The target was cobalamin synthesis protein P47K from Betaproteobacteria, possibly a single domain of it.

Target sequence: MHHHRDDIHSFVFESERAFDPMKLERYIGSLTSVYGPDMLRYKGVLYLDGVDRRVVFQGVHMLAVSDALDPWGTRTPSSKIVFIGRNLPEEAICRGLATCLVR

Starting antibody Fv, numbered sequentially along each chain: VH: EVQLVESGGGLIQPGGSLRLSCSASEFTFSDYDMTWVRQAPGKGLEWVSIIYNNGDTNYADSVKGRFSISRDDSRNTLYLQMNSLRAEDTAVYYCARWGHSFLAPFKGIGFDIWGQGTMVTVSS VL: QSALTQPPSASGSPGQSVTISCTGTRSDGGKLYGVSWYQQHPGKAPKLIISEASNRPSGVPARFSGSKSGNRASLTVSGLQTEDEADYYCSSIDLDKASFVFGTGTKVTVL

This is the structural model for those sequences.
């Protein structure tokens, strides 16, 4: 009897508090260094302190990119980051991301 | 200043092997992802391989299974082991640092430091 | 590995502007990610001149500028000078393969 399971799962981080860009970059670097092989895809829209535009970022394993989009305009700024991977520690990652928020 | 110096190029027959080295100086080598990029005579640039600061690797499809990238952080040295060489592997091989500080203002993603290259010629 | 399409050559007189395109080869609506531009003089290593489509690293003259829309990026060299005669390559990231792609290259001639 053969049994096949999909171990891939996803979770979302959201916040209306801005990220400190330097803290976030350091945290993402640390995160990918530890969990990169199991981070199959991640992407999001970022609200960055000091940046008036929506920033999209995406990544796979260790490789991440960003791009600036349109200004926030009348939207309430907020970040939303989706993680897709195998056995990722959701609570630890979300707590780590929360440490990168300003005020 | 920040420098990358490649060595180990030369003339080799098809099917042969070579190991390239790249010495890094004046930056914290262990903090950076490192790459090899090649350029055949009279042709454009072609990415070959990357090794991330955590040791994970990736390769262009054209070299997978034949080339192996590695690093020795204690010696500030990047390596490329090239096996089963073919005529189409003939190129100048550049060592390049991958800069990936993508969220900080005024920083960017790109190959920000390059060596001067070492020539590999694969010919009968 | 697919290359990004660039015109083989471009030219201008001193003081004029030259614009070089860099186009993704897939028609599936894919966007260019992590676009960077490199200048290469004959016999020399490439040098990064534009990162993230439009950012200019410290020490690169302001006459170099870049932009991106969709699957196309552009490098503009304004106020063309004789030392700008070189080959220019774009690069982007292929997120599906976690790999890097260079453009076919453009030789800029200063008349």
């Amino acid at each position: 009897m053969h049994h096949h399971r999909d171990d891939i799962h996803s979770f979302v981080f959201e916040s209306e508090r801005a990220f400190d860009p330097m803290k976030l970059e350091r945290y993402i670097g640390s995160l990918t260094s530890v969990y990169g092989p199991d981070m199959l895809r991640y992407k999001g829209v970022l609200y960055l302190d000091g940046v008036d535009r929506r920033v999209v970022f995406q990544g796979v394993h260790m490789l991440a990119v960003s791009d600036a989009l349109d200004p926030w305009g009348t939207r309430t700024p907020s970040s939303k980051i989706v993680f897709i991977g195998r056995n990722l520690p959701e609570e630890a990652i979300c707590r780590g991301l929360a440490t990168c928020l300003v005020r | 200043e920040v420098q990358l110096v490649e060595s180990g190029g030369g003339l080799i027959q098809p099917g042969g092997s070579l190991r390239l080295s790249c010495s890094a100086s004046e930056f914290t080598f262990s903090d950076y992802d490192m790459t090899w990029v090649r350029q055949a005579p009279g042709k454009g640039l072609e990415w070959v391989s990357i090794i991330y600061n955590n040791g994970d690797t990736n390769y262009a499809d054209s070299v997978k299974g034949r080339f192996s990238i590695s690093r020795d952080d204690s010696r500030n040295t990047l390596y490329l082991q090239m096996n089963s060489l073919r005529a189409e592997d003939t190129a100048v091989y550049y060592c390049a640092r991958w800069g990936h500080s993508f969220l900080a203002p005024f920083k960017g993603i790109g190959f920000d430091i390059w060596g001067q290259g070492t020539m590999v010629t694969v010919s009968s | 590995q697919s290359a990004l399409t660039q015109p083989p050559s471009a030219s201008g007189s001193p003081g004029q502007s030259v614009t070089i395109s860099c186009t993704g080869t897939r028609s599936d609506g894919g966007k260019l990610y992590g676009v960077s531009w490199y200048q290469q003089h004959p016999g020399k290593a490439p040098k990064l001149i534009i990162s993230e489509a439009s950012n200019r690293p410290s020490g690169v003259p302001a006459r170099f500028s870049g932009s991106k829309s969709g699957n196309r990026a552009s490098l503009t060299v304004s106020g063309l000078q004789t030392e700008d005669e070189a080959d220019y390559y774009c690069s982007s990231i292929d997120l599906d393969k976690a790999s890097f792609v260079f453009g076919t290259g453009t030789k800029v001639t200063v008349l």

All structures and binding outcomes were predicted from modelled interfaces, not measured.

## Variant 1

Heavy L103Y + heavy I109L + light A98P reduced predicted binding. In the parent, heavy Leu103 had packed against target Leu24, Glu25 and Leu46, and heavy Ile109 against target Val65, while light Ala98 was peripheral. Tyrosine may have been too bulky, but the variant could not be placed reliably, and the parent was kept.

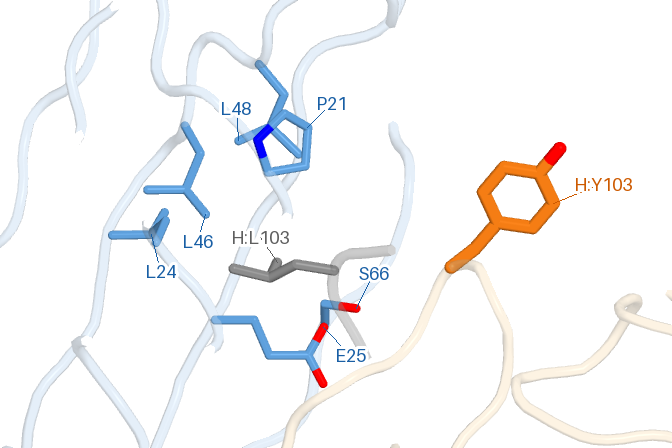
Heavy L103Y, laid onto the parent's pose, near target Leu24, Glu25 and Leu46 (old side chain gray, new orange, target blue). Throughout, dashed lines are the polar contacts of just the one model drawn; the text counts only contacts that most of the models share.

## Variant 2

With heavy Y52Q + light S99G, computed binding went down sharply. Heavy Tyr52 had rested on target Met62, whereas light Ser99 only grazed target Leu63. No dependable pose emerged. Losing an aromatic face against methionine was a plausible cause, although glycine could also have loosened CDR-L3.

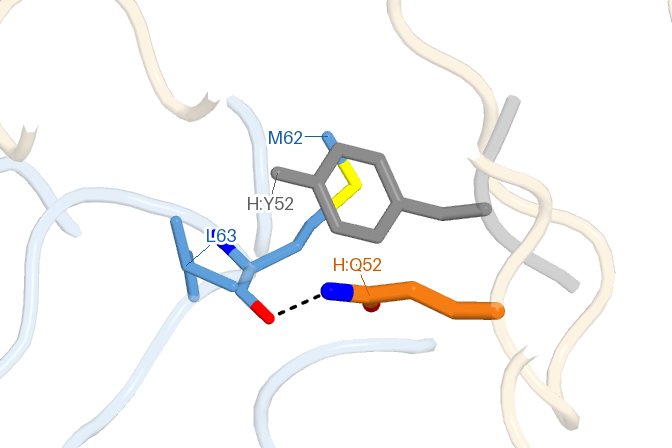
Heavy Y52Q beside target Met62 and Leu63.

## Variant 3

Heavy S101G + light L95I + light A98S gave a predicted loss. Heavy Ser101 had hydrogen-bonded to target Glu25, and light Leu95 had covered target Gln58 and Val65. The mutations removed a hydroxyl, shifted a branch point and added polarity at the rim, but the uncertain model could not separate their effects.

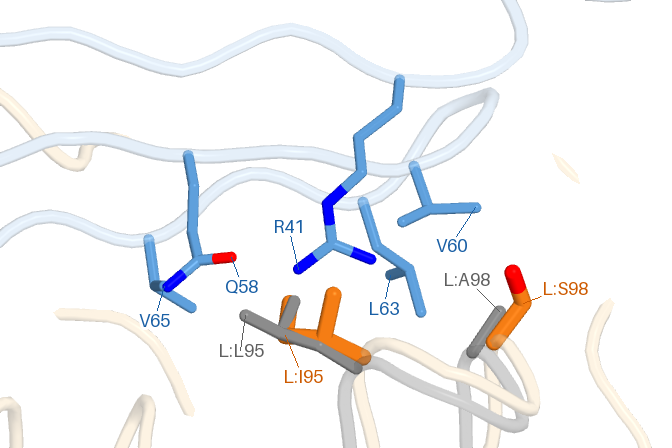
Light L95I + light A98S near target Gln58, Val60, Leu63 and Val65.

## Variant 4

The predicted effect of heavy F102L + light F100Y was strongly negative. Heavy Phe102 had packed on target Phe57, Ala64 and Ser66, and light Phe100 on target Leu63. The new pose was unresolved. One possible cost was a tyrosine hydroxyl pressed against nonpolar surface.

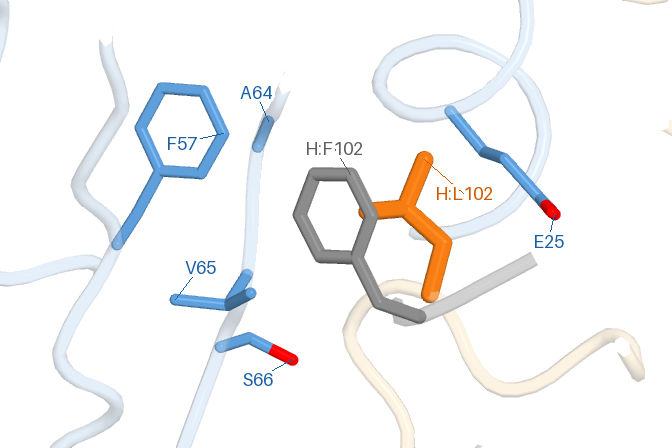
Heavy F102L among target Phe57, Ala64 and Ser66.

## Variant 5

Heavy Y52I alone was expected to reduce affinity, and it yielded no trustworthy complex. Isoleucine preserved hydrophobic character, so the result suggested that target Met62 favored the broad, flat ring of tyrosine in CDR-H2.

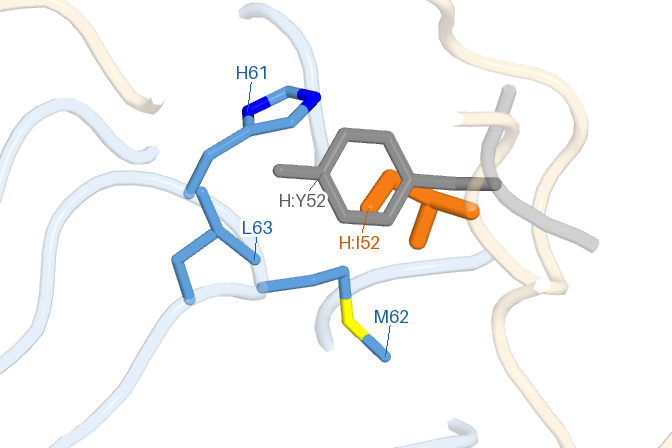
Heavy Y52I beside target His61, Met62 and Leu63.

## Variant 6

Heavy F102L + heavy I109T + light Y33F improved predicted binding and became the parent. Heavy Leu102 retained backbone hydrogen bonds to target Glu25 and Ser66 and extended its packing to Ile28 and Val65. Elsewhere, heavy Thr109 gave up target Val65, heavy Leu103 left target Leu46, and light Phe33 lost the hydrogen bond to target Gln58. No single mutation could be credited, but leucine's acceptance here cast suspicion on light F100Y in variant 4.

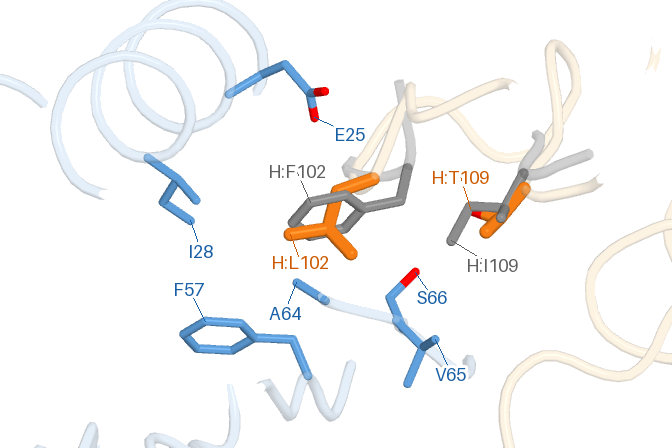
Heavy F102L + heavy I109T near target Ile28, Phe57, Ala64 and Val65.

## Variant 7

Heavy S101R + light E52Y + light I93L brought a large predicted loss, leaving the binding mode undefined. Heavy Ser101 and light Glu52 had only brushed the target in this parent, while light Ile93 packed on target Leu63 and Val65. Crowding by the larger residues or a poorer fit of leucine could have been responsible.

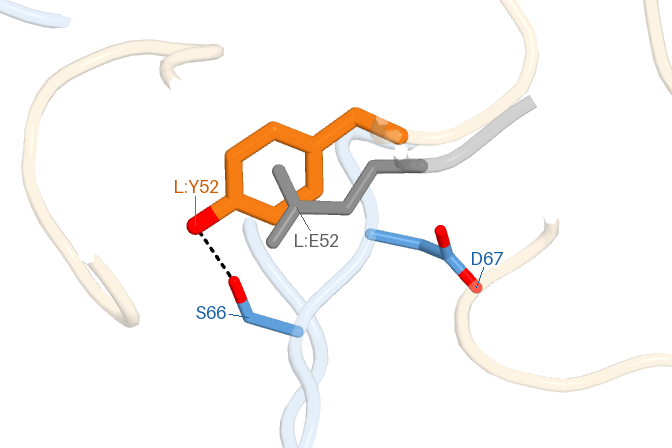
Light E52Y near target Ser66 and Asp67.

## Variant 8

Predicted binding was greatly reduced by heavy L103G + light F33Y, and no convincing pose was found. Light Tyr33 restored a starting residue beside target Gln58. Glycine was the likelier problem, since it removed the side chain that lay against target Leu24 and Glu25 and probably made CDR-H3 more flexible.

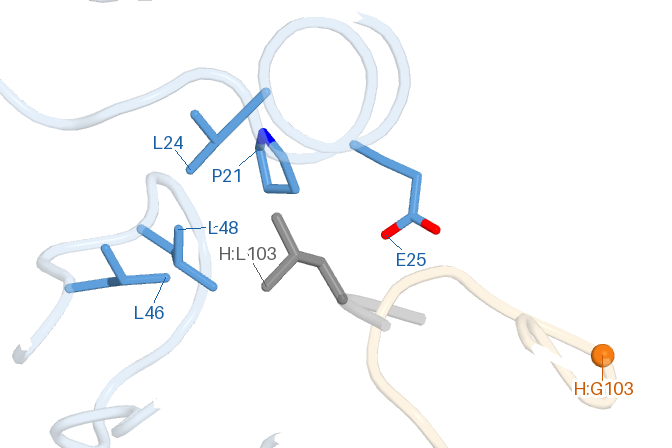
Heavy L103G, laid onto the parent's pose, near target Leu24 and Glu25.

## Variant 9

Heavy N54Q + light G34V left predicted binding essentially unchanged. Heavy Gln54 exchanged a hydrogen bond to the target Ser33 backbone for packing on Ser33 and Met62. Light Val34 packed on target Val65 and made a backbone hydrogen bond to Asp67. Light Asp96 gained a salt bridge with target Arg41, but heavy Trp98 lost target Leu63. These changes apparently balanced, and the parent stayed.

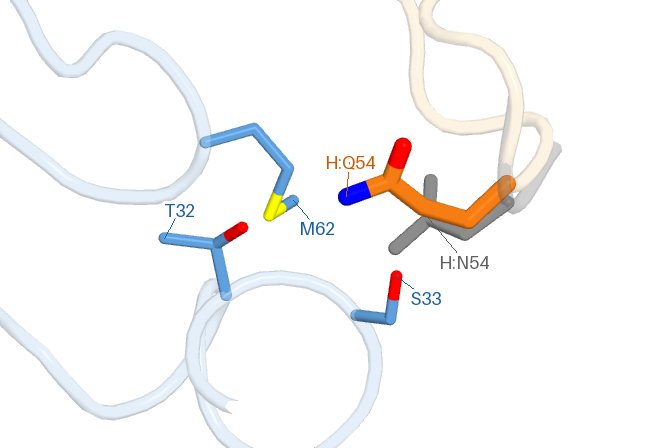
Heavy N54Q near target Ser33 and Met62.

## Variant 10

For heavy L102W + heavy L103V, the predicted effect was about neutral. Tryptophan reached target Leu46 but lost the backbone hydrogen bond to Ser66, while valine moved from target Leu24 and Glu25 to Pro21 and Met22. This hydrophobic surface seemed to accept more than one arrangement. Neither mutation was retained.

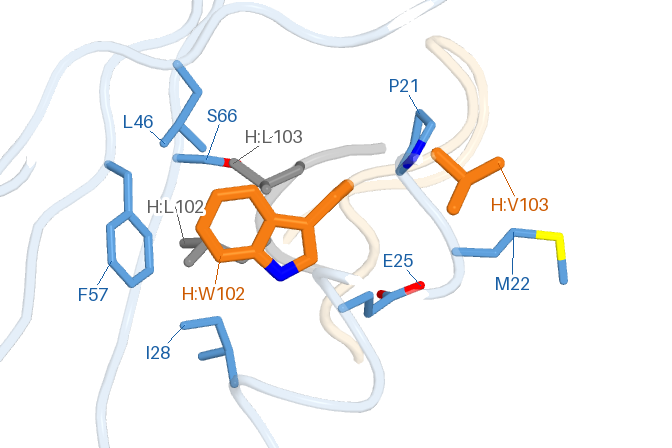
Heavy L102W + heavy L103V near target Pro21, Met22, Leu46 and Phe57, with the parent laid onto the new pose.

## Variant 11

Computed binding fell steeply with heavy N54L + heavy L102K + light L95V. The mutations removed the amide bonded to the target Ser33 backbone, shortened a side chain lying on target Arg41 and Gln58, and introduced a charge where leucine had met target Ile28 and Phe57. Burying lysine would be costly, although no reliable structure confirmed this.

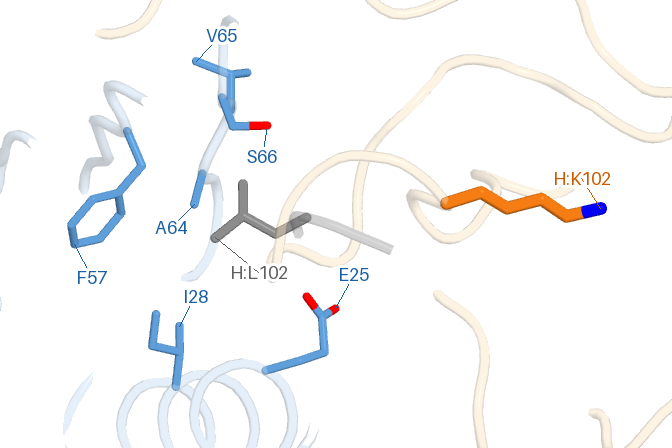
Heavy L102K, laid onto the parent's pose, near target Ile28, Phe57 and Val65.

## Variant 12

Light F100L alone caused a large predicted loss and left the pose in doubt. This CDR-L3 phenylalanine had packed on target Leu63. Together with variant 4, the result suggested a need for a full aromatic ring without a polar tip.

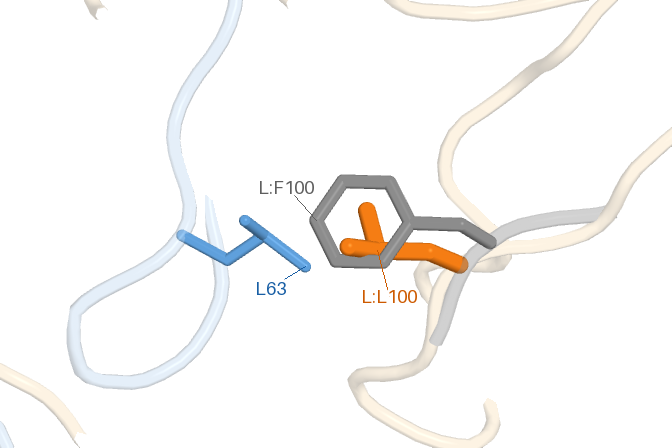
Light F100L beside target Leu63.

## Variant 13

Light F33A + light I93R was expected to reduce affinity severely. Alanine removed the ring lying on target Gln58, and arginine put a charge where isoleucine had met target Leu63 and Val65. Either could explain why the complex was no longer modelled with confidence.

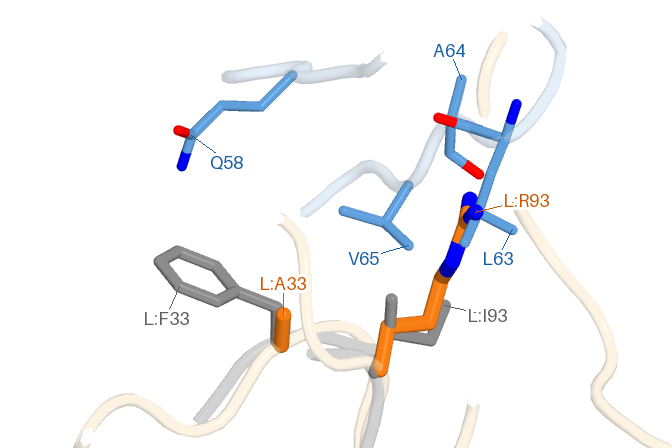
Light F33A + light I93R, laid onto the parent's pose, near target Gln58, Leu63 and Val65.

## Variant 14

With heavy S101Y, computed binding went up, and the mutation was carried forward. Serine and tyrosine both made only glancing contact with target Glu25, so the contacts did not explain the gain.

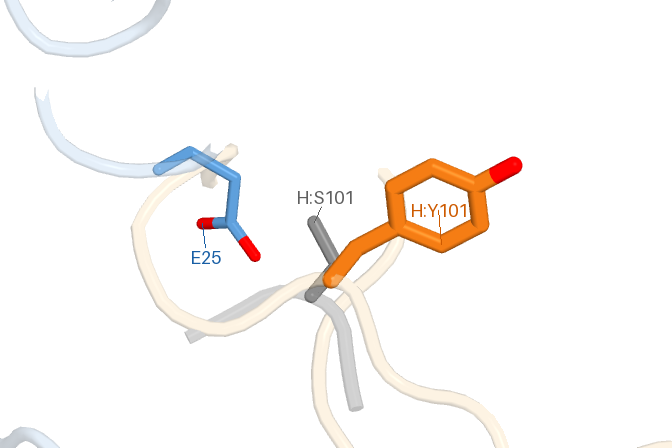
Heavy S101Y near target Glu25.

## Variant 15

Heavy W98F + light F33Y produced a predicted gain and became the parent. The smaller heavy Phe98 still packed on target Leu63, and the hydroxyl of light Tyr33 allowed a hydrogen bond to target Gln58 again. Heavy Leu103 regained target Leu46 and heavy Ala104 made a backbone hydrogen bond to target Glu25, while heavy Leu102 lost packing on target Ile28 and Ser66. The restored polar contacts may have helped, but neither mutation was tested alone.

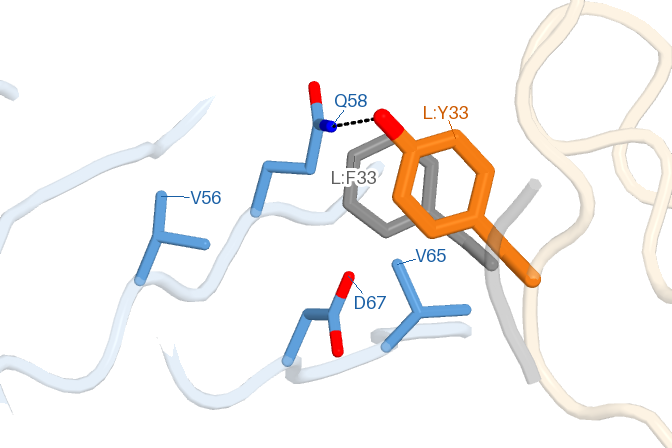
Light F33Y near target Gln58 and Val65.

## Variant 16

Predicted binding was practically unchanged by heavy G99V, which was set aside. Neither residue touched the target consistently. Heavy Lys107 gained hydrogen bonds and packing with target Ser66, perhaps through a shift in CDR-H3, without an overall advantage.

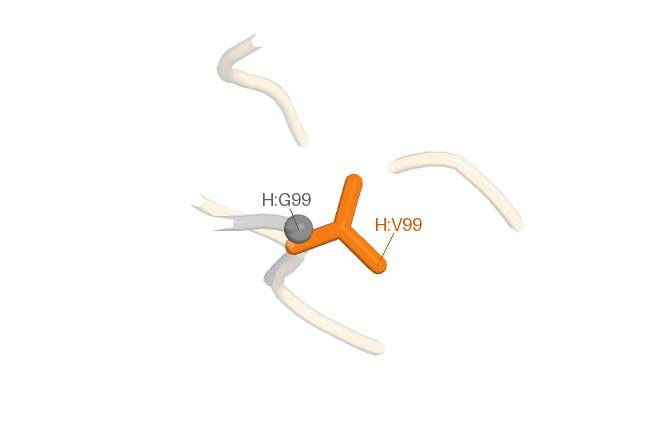
Heavy G99V, with no target residue close enough to be drawn.

## Variant 17

Heavy D56T + light E52D + light L95A had a strongly negative predicted effect. Heavy Thr56 still packed on target Met62, and light Asp52 lost only a marginal contact with target Ser66. Light Leu95, however, had covered target Gln58, Gly59 and Leu63, whereas alanine merely skimmed Arg41 and Val60. That lost packing was the likeliest cause.

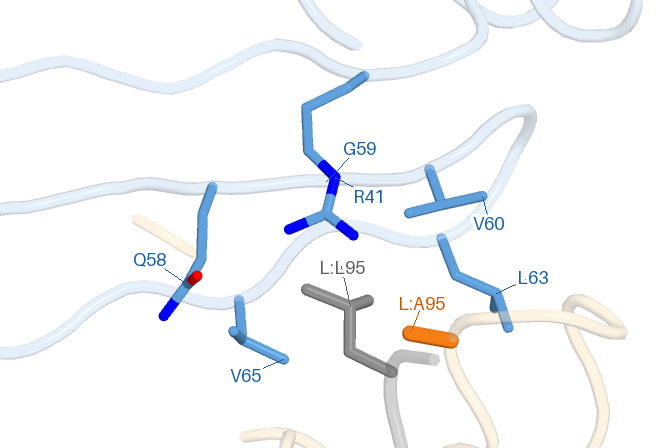
Light L95A near target Arg41, Gln58, Gly59, Val60 and Leu63.

## Variant 18

Heavy G99V + heavy Y101T + heavy L102F was expected to enhance affinity and was adopted. Heavy Val99 and Thr101 had little or no target contact. The restored heavy Phe102 kept its backbone hydrogen bonds and packed on Glu25, Ile28 and Gly29 of the target helix, as well as Ala64. Heavy Leu103 traded target Leu46 for Ile28 and Phe57, heavy Tyr52 added target Leu63, and heavy Ala104 lost its bond to target Glu25. Better seating of the loop was a plausible joint effect.

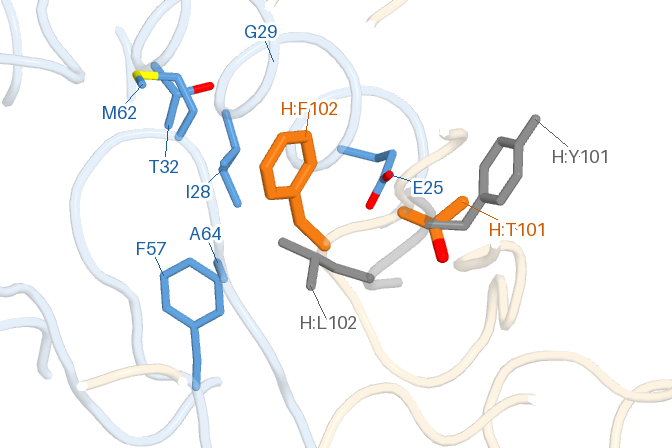
Heavy L102F + heavy Y101T near target Glu25, Ile28, Gly29 and Ala64.

## The resulting design

Variant 18 was the best design, with a confidently modelled interface and far better predicted binding than the start. Its net mutations were W98F + G99V + S101T + I109T, all in the heavy chain.

Final sequence: VH: EVQLVESGGGLIQPGGSLRLSCSASEFTFSDYDMTWVRQAPGKGLEWVSIIYNNGDTNYADSVKGRFSISRDDSRNTLYLQMNSLRAEDTAVYYCARFVHTFLAPFKGTGFDIWGQGTMVTVSS VL: QSALTQPPSASGSPGQSVTISCTGTRSDGGKLYGVSWYQQHPGKAPKLIISEASNRPSGVPARFSGSKSGNRASLTVSGLQTEDEADYYCSSIDLDKASFVFGTGTKVTVL

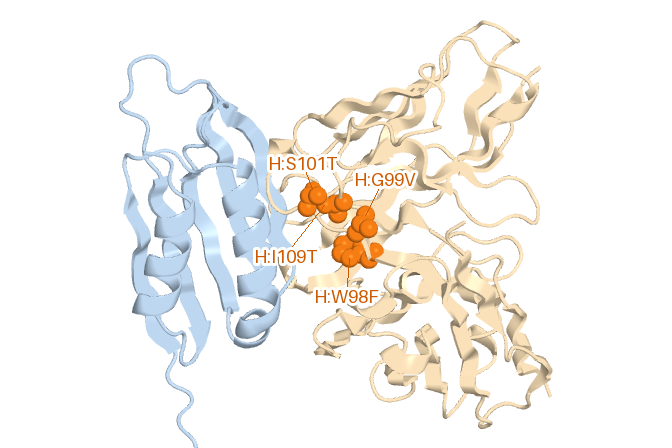
The final complex, with the target pale blue, the binder pale orange and side chains that differ from the start as orange spheres.

## What the target favored

The predictions favored hydrophobic residues at heavy 102 and 103, best as phenylalanine and leucine, against the target's Leu24–Gly29 helical segment, Phe57 and Ala64. Backbone hydrogen bonds from this loop to target Glu25 and Ser66 persisted in every parent. Around target Met62 and Leu63, they favored aromatic rings at heavy Tyr52, heavy Phe98 and light Phe100. Light Leu95 covered target Gln58 to Val60, and light Tyr33 hydrogen-bonded to Gln58. At the edges, heavy Asn54 bonded to the target Ser33 backbone, while light Lys68 and Asp96 paired with target Asp67 and Arg41.

The clearest changes to avoid were aliphatic replacements for heavy Tyr52 or light Phe100. Combined mutations also argued, less directly, against charges at heavy 102 or light 93, glycine or tyrosine at heavy 103, and shortening light Leu95. The predicted gains came largely from variants that adjusted CDR-H3 while preserving these hydrophobic anchors.